# Designing an antibody Fv against CbiX

The target is cobalamin biosynthesis protein CbiX from an unclassified Candidatus Omnitrophota bacterium.

Target sequence: MKHFLVVSHGSRSPKTKQEMTALVAKLKEKVRSGQVSYAFLEIESPSIPQAVDNSVKEGAAEIVLVLNFLNPGRHVDEDVPRIVQEAQKKYPKVSFRITQPVGQHSKIVDLFLDMM

Starting Fv, numbered sequentially along each chain: VH: QVQLQQSDAELVKPGASVKISCKASGYTFTDYKIHWAKQKPEQGLEWIGYIEPVKGDTKYNEKFKGKATLTADKSSSTAYMQLNSLTSEDSAVYFCKRGRIDHWGQGTTLTVSS VL: DIQMTQSPASLSVSVGETVTITCRASENIEFVLAWYQQKQGKSPQLLVYAADQLEDGVPSRFSGSGSGTQYSLKINSLQSEDFGSYYCQHLKDLPLTFGGGTRLEIK

Predicted complex (target, then binder):
Amino acid sequence: MKHFLVVSHGSRSPKTKQEMTALVAKLKEKVRSGQVSYAFLEIESPSIPQAVDNSVKEGAAEIVLVLNFLNPGRHVDEDVPRIVQEAQKKYPKVSFRITQPVGQHSKIVDLFLDMM
Amino acid sequence: QVQLQQSDAELVKPGASVKISCKASGYTFTDYKIHWAKQKPEQGLEWIGYIEPVKGDTKYNEKFKGKATLTADKSSSTAYMQLNSLTSEDSAVYFCKRGRIDHWGQGTTLTVSS
Amino acid sequence: DIQMTQSPASLSVSVGETVTITCRASENIEFVLAWYQQKQGKSPQLLVYAADQLEDGVPSRFSGSGSGTQYSLKINSLQSEDFGSYYCQHLKDLPLTFGGGTRLEIK
């Protein structure tokens, strides 16, 4: 079973979790197979380790971390990979993949143009 | 502290319906599916199905389609299972659980007796 | 549907012995399998998930192993509180079927 974890930084604002909940609901409507959940790097729950544990308990054999970030940086290049490395040690049989940040996707320019 | 509190034991007549409740606390109710299982001494454990509480989406074991109806009330953090057209084969302990394997309710004993 | 064949159905053993319970799946479930303990009159309690991951608070004398279609739960140095029923469950595909159970009784 494949699980997608949409990862955001987290914030003190309750709007951040509300926005992630709404995004995940829309993704669940469009994903053909697998499950979609969210996780936060900091501040809010579930944390990435908690979301990974929950996914494995739900029968995930493959976990894809979908990075809801605009830019590369310490979180993308160091923090998330480090957390996933520890998760891989805990779950050697689970396949982990980390996407590029959503801001690095080729369609991001089209999105900006639609907003302009 | 995650807790699933189920409704009390039921004694009912054949042909009736019953609605078992499962009140969740200690976590965000809408973050997890609620699964249901049936246990008879001779037949062991059977998975009934689940409900996703945000949209009310359900999946059923084919064996329980038409027998069980799963619902959820977000405002009270409560999941429900209704069992219809009861027969003696429905006499069992019924469990709700958070997710596929985690945190089980205490069980609700259903006795269908003529 | 994926069927789970659990053995033995019952086992009579003494405190301090080592016990192995097995589950065989009718098709490959990879490692997506859980083990539960159920005491008389209580709900099942998770022991092991993902075939070999021990749930927090479960004593280290319990261990799970296996892959593909064959899985085992091992209890080293059995304690008096370990008597009860044990069930496996696969989590590969719906329906999430259980093994038939193993009753573990004191000799």

Every structure and outcome here comes from prediction, and nothing has been measured.

## Light-chain Y49M/A50V

What happens with two aliphatic swaps at the start of CDR-L2? Predicted binding is sharply reduced. Light-chain Y49 lies against target V56, K57 and Y91 and hydrogen-bonds to Y91, while light-chain A50 only grazes V56. The mutant cannot be placed reliably, perhaps because methionine lacks the ring and hydroxyl.

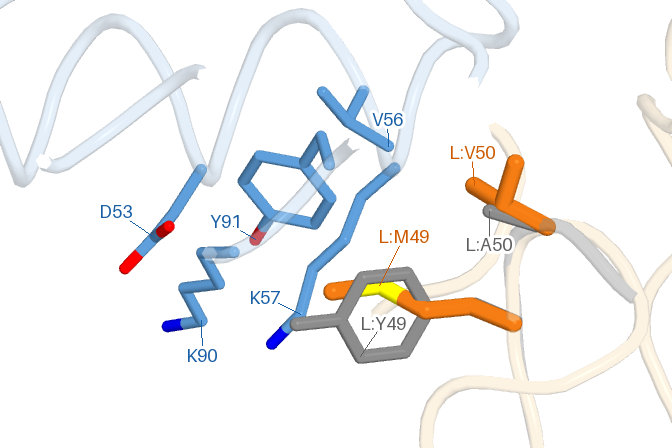
Light-chain Y49M/A50V overlaid on the earlier pose near target V56, K57 and Y91, with old side chains gray, new ones orange and target residues blue. Each close-up shows one of several predicted models, with close polar atoms joined by dashes; only those that persist from model to model count as bonds in the text.

## Heavy-chain D31Y/Y32F

How does a more aromatic CDR-H1 fare? It outperforms the start in silico and becomes the current lead. Heavy-chain D31 offers just a hydrogen bond to target Y38, whereas tyrosine covers S37, Y38 and P46 and bonds to the Y38 backbone. Heavy-chain F32 trades a hydrogen bond with target N54 for packing. The broader contact plausibly outweighs that loss and a vanished bond between light-chain G66 and target K93.

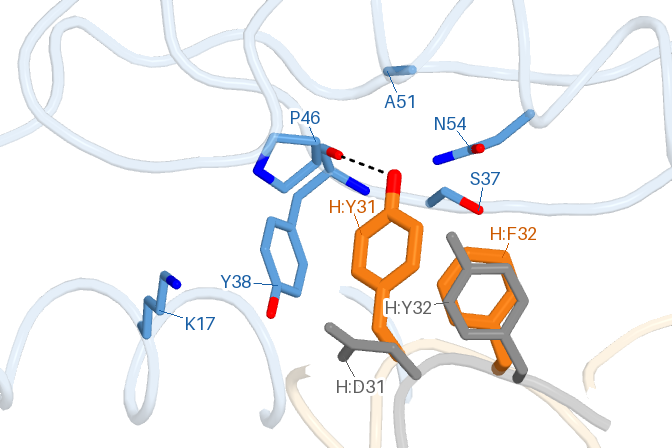
Heavy-chain D31Y/Y32F beside target S37, Y38, P46 and N54.

## Heavy-chain V54K / light-chain F31Y

What about a lysine in CDR-H2 and a tyrosine in CDR-L1? The pair is expected to hurt badly. Heavy-chain V54 rests on target T21, and light-chain F31 on A61, K93 and V94. Both swaps add polarity to packing contacts, but the mutant's position is too uncertain to blame either.

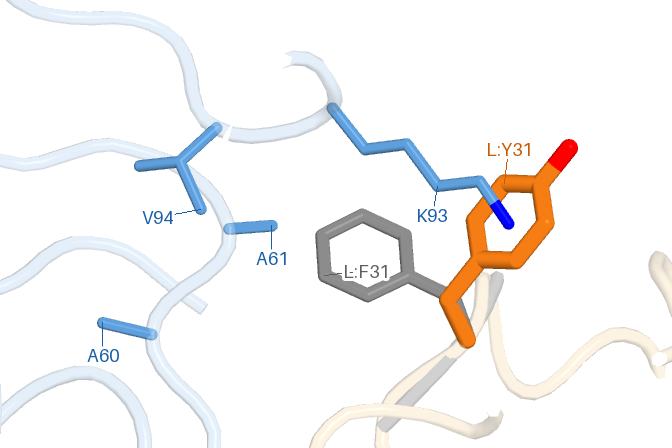
Light-chain F31Y overlaid on the earlier pose near target A61, K93 and V94.

## Heavy-chain I101L/D102E

Do conservative swaps in CDR-H3 matter? They are expected to reduce affinity. Leucine leans on target K57 as isoleucine does, and the longer glutamate gains a salt bridge to that lysine, which aspartate only brushes. The contacts do not explain the decline.

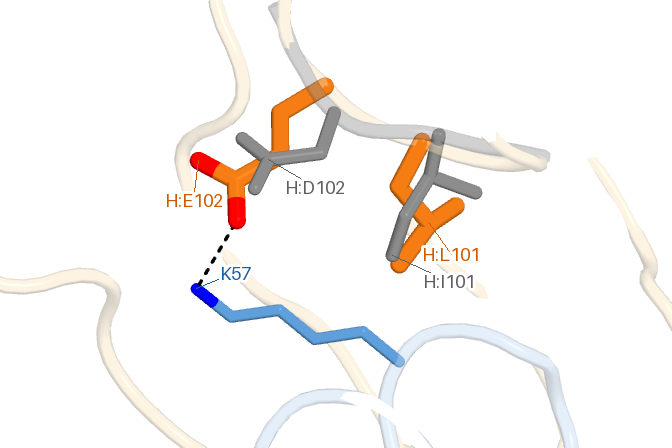
Heavy-chain I101L/D102E beside target K57.

## Heavy-chain Y31V / light-chain Q53S

Are smaller residues enough in CDR-H1 and CDR-L2? This mutant underperforms in silico. Valine hardly reaches target Y38, giving up the tyrosine's broad contact. Serine loses the glutamine's hydrogen bond to the target K90 backbone and most of its contact with Y91. Both seem too short.

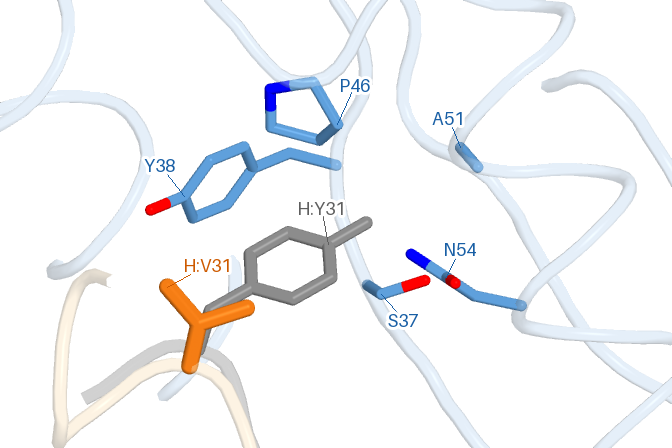
Heavy-chain Y31V near target S37, Y38 and P46.

## Heavy-chain Y31N/V54P

How do asparagine in CDR-H1 and proline in CDR-H2 do? Predicted binding drops steeply. Asparagine hydrogen-bonds to target Y38, like the original aspartate, but lacks the ring's packing. Proline loses valine's hold on target T21, so both loops give up surface.

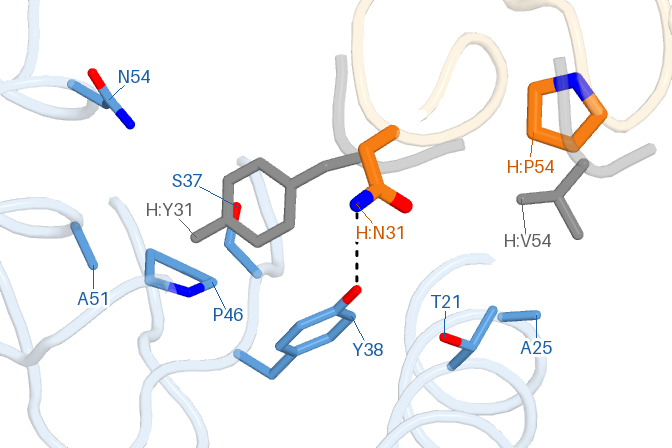
Heavy-chain Y31N/V54P near target T21, Y38 and P46.

## Heavy-chain Y31R/R100H

What if CDR-H1 gains an arginine and CDR-H3 loses one? The result is expected to hurt considerably. The swaps remove the tyrosine on target Y38 and an arginine that touches target M1 and forms a salt bridge with E58. No dependable arrangement emerges to separate their effects.

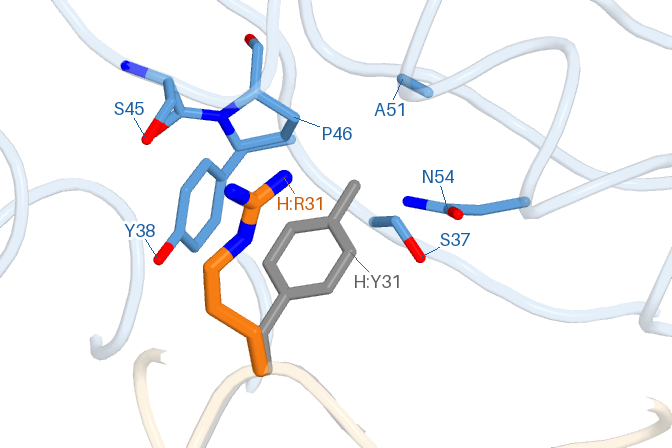
Heavy-chain Y31R overlaid on the earlier pose near target S37, Y38 and P46.

## Heavy-chain Y31K/F32L

Can lysine and leucine replace two CDR-H1 rings? The mutant underperforms by a wide margin in silico. Lysine merely skims target S45 and P46, and leucine loses phenylalanine's contact with N54. Flexible or branched side chains apparently cover this surface less well than flat ones.

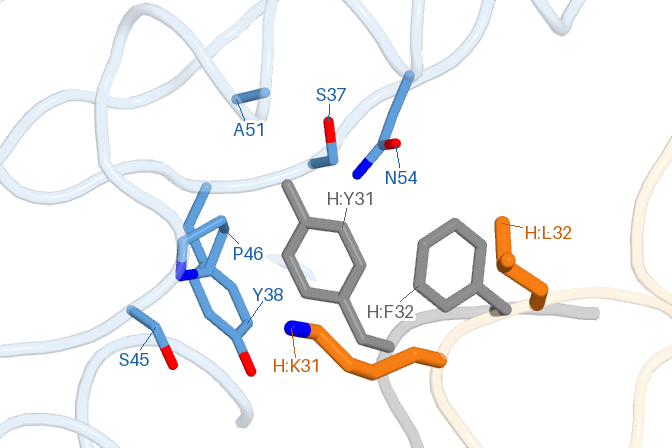
Heavy-chain Y31K/F32L near target S45, P46 and N54.

## Heavy-chain V54R / light-chain E55M

What comes of adding a charge to CDR-H2 and removing one from CDR-L2? Predicted binding is greatly reduced. Arginine leaves target T21 and finds no lasting partner. Methionine touches target K57 but cannot reproduce glutamate's salt bridge. Heavy-chain Y31 also loses target S37, P46 and its bond to Y38, suggesting a wider shift.

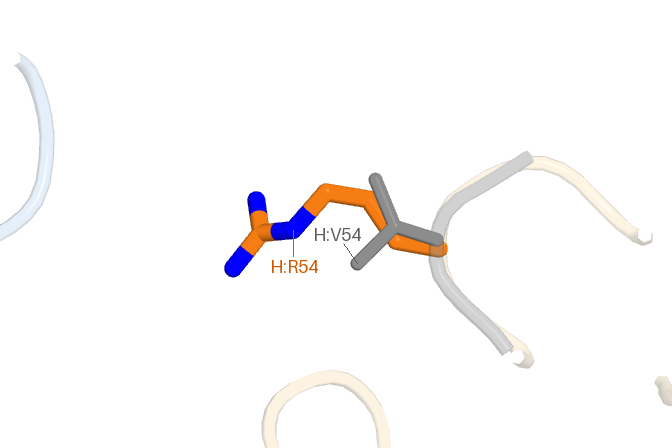
Heavy-chain V54R with the old binder overlaid on the new pose and no target residue close enough to draw.

## Heavy-chain T28P/Y31F

How does CDR-H1 take a proline and a phenylalanine? Together they are expected to reduce affinity substantially. Heavy-chain position 28 is peripheral either way. Lacking a hydroxyl, heavy-chain F31 loses the bond to the target Y38 backbone and sits against T21 and Y38, with a backbone bond to K28. Heavy-chain F32 also leaves target N54. The hydroxyl may anchor the loop, though proline could equally disturb it.

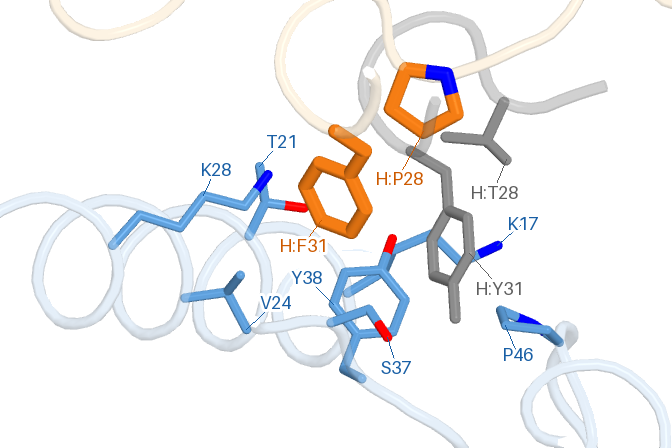
Heavy-chain T28P/Y31F near target T21, K28 and Y38.

## Heavy-chain K55T/R100K

What about threonine in CDR-H2 and lysine in CDR-H3? Predicted binding is improved, making this the current lead. Threonine gives up a salt bridge to target E29. Heavy-chain K100 keeps hydrogen bonds with target E58 but loses arginine's salt bridge. Meanwhile heavy-chain E52 and V54 gain packing against target K28 and A25, respectively, so a closer fit to that helix may repay both losses.

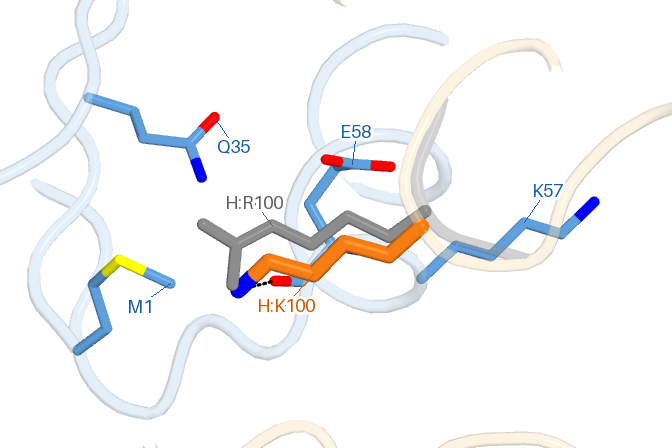
Heavy-chain R100K beside target M1 and E58.

## Heavy-chain E52Y/I101Q

Do tyrosine in CDR-H2 and glutamine in CDR-H3 suit the target? They underperform severely in silico. Heavy-chain E52 forms a salt bridge with target K28, and heavy-chain I101 lies along K57. Tyrosine cannot supply that charge, a possible cause, but the mutant's binding mode is unresolved.

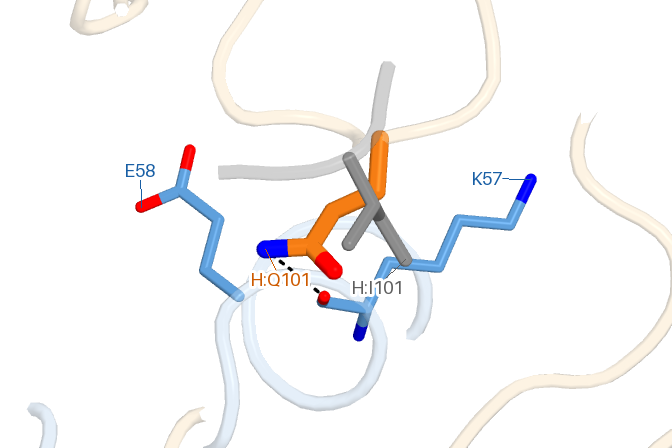
Heavy-chain I101Q near target K57 and E58.

## Heavy-chain K100G/I101D

What happens when CDR-H3 becomes smaller and more acidic? The pair is expected to enhance affinity and takes over as the current lead. Glycine keeps the backbone bond to target E58, which needs no side chain. Aspartate replaces isoleucine's packing on target K57 with a salt bridge, and its backbone bonds to N54. Heavy-chain K33 now pairs with target E58, perhaps taking over from the removed lysine, while heavy-chain V54 and T55 close in on target K28.

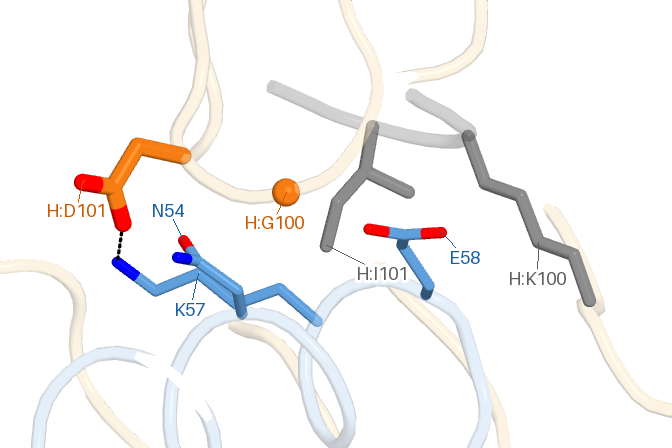
Heavy-chain K100G/I101D near target N54, K57 and E58, with the old binder overlaid on the new pose.

## Light-chain F31E/Y49R

Can charges stand in for aromatics in CDR-L1 and the framework? Predicted binding falls heavily. Light-chain F31 covers target A61, K93 and V94, and light-chain Y49 covers V56, K57 and Y91. The model finds no trustworthy fit; charged groups probably suit these largely nonpolar contacts poorly.

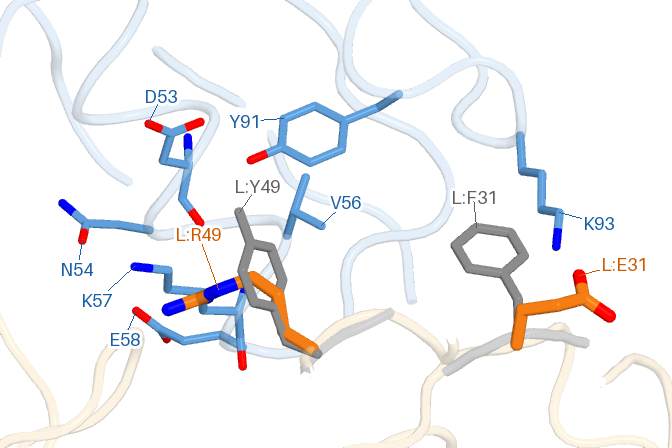
Light-chain F31E/Y49R overlaid on the earlier pose near target V56, K57, Y91 and K93.

## Light-chain F31V/V32N

How about valine and asparagine in CDR-L1? These swaps are expected to hurt. Light-chain V31 still touches target K93 but misses A61 and V94, while light-chain N32 keeps the contact with target G59. The ring's lost reach is the likelier cause.

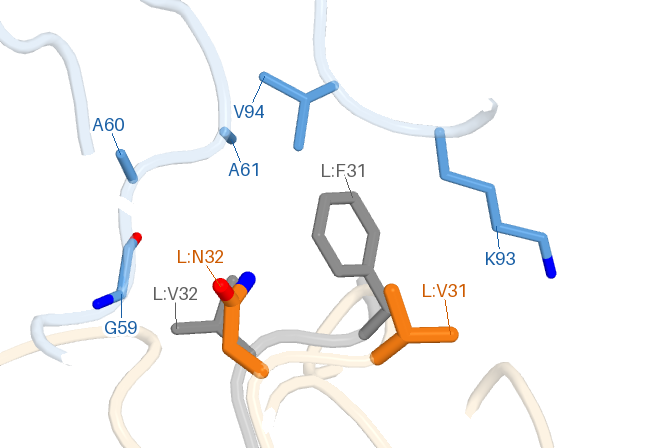
Light-chain F31V/V32N near target G59, A61, K93 and V94.

## Heavy-chain F32R / light-chain E55D

What do arginine in CDR-H1 and aspartate in CDR-L2 bring? A large reduction in predicted binding. Arginine still meets target N54, and aspartate keeps the salt bridge to K57. However, heavy-chain D101 loses its bonds to both target residues, so the damage may be indirect.

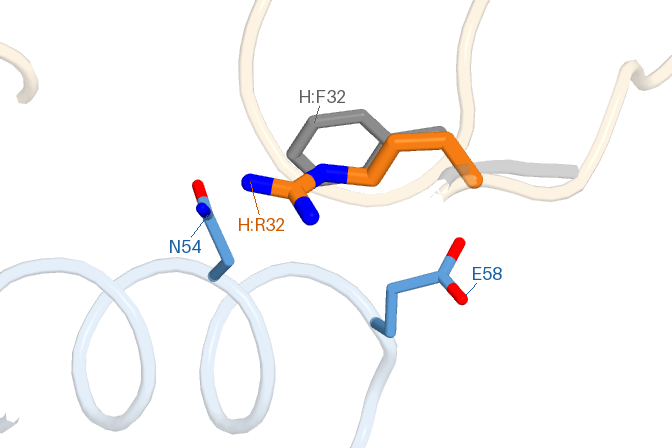
Heavy-chain F32R near target N54 and E58.

## Heavy-chain G100R/D102E

Is there room for arginine in CDR-H3 again, alongside a glutamate? This mutant is expected to hurt greatly. Arginine lies against target N54, and glycine's backbone bond to E58 is gone. Neither acid at heavy-chain 102 holds the target. Heavy-chain D101 loses target N54 and K57, and light-chain L91 leaves E58. Arginine is tolerated beside the earlier isoleucine, so it may conflict specifically with the aspartate's arrangement.

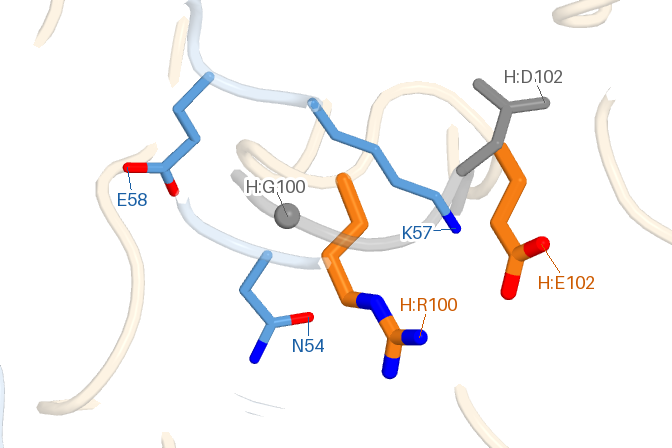
Heavy-chain G100R/D102E near target N54, K57 and E58.

## Heavy-chain E52Y / light-chain F31L

How does tyrosine in CDR-H2 fare with leucine in CDR-L1? It underperforms markedly in silico. Tyrosine touches target K28 but forfeits glutamate's salt bridge. Leucine, like valine before it, keeps target K93 and loses A61 and V94. Either loss could contribute.

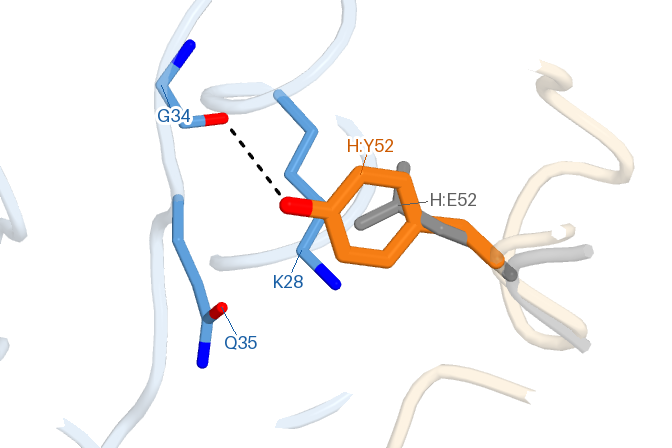
Heavy-chain E52Y near target K28 and Q35.

## What CbiX wants from a binder

The best design carries heavy-chain D31Y/Y32F/K55T/R100G/I101D and the original light chain. It far outperforms the start in silico, with a confidently predicted interface.

Final Fv: VH: QVQLQQSDAELVKPGASVKISCKASGYTFTYFKIHWAKQKPEQGLEWIGYIEPVTGDTKYNEKFKGKATLTADKSSSTAYMQLNSLTSEDSAVYFCKRGGDDHWGQGTTLTVSS VL: DIQMTQSPASLSVSVGETVTITCRASENIEFVLAWYQQKQGKSPQLLVYAADQLEDGVPSRFSGSGSGTQYSLKINSLQSEDFGSYYCQHLKDLPLTFGGGTRLEIK

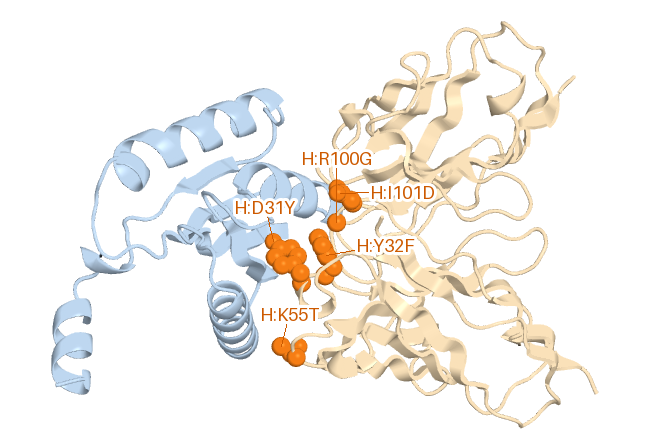
The final complex, with the target pale blue, the binder pale orange and side chains that differ from the start as orange spheres.

The predictions favor aromatic rings on the target's exposed patches: heavy-chain Y31 on target S37, Y38 and P46, heavy-chain F32 on N54, light-chain F31 on A61, K93 and V94, and light-chain Y49 on V56, K57 and Y91. Both tyrosines also make hydrogen bonds, as does light-chain Q53 with the target K90 backbone.

They also favor acids facing the target's lysines: heavy-chain E52 at target K28, heavy-chain D101 and light-chain E55 at K57, and light-chain D52 at K93. Target E58 is served by heavy-chain K33 and the backbone of heavy-chain G100. Compact heavy-chain V54 and T55 fit the target helix at A25 and K28.

The things to avoid are replacing those rings with small or charged residues, neutralizing those acids, and putting long basic side chains at heavy-chain 54, or at 100 next to D101. Salt bridges alone are a poor guide, since one mutant gains one and falls behind while another sheds two and advances. Because every swap comes in a pair, these preferences for individual positions remain inferences.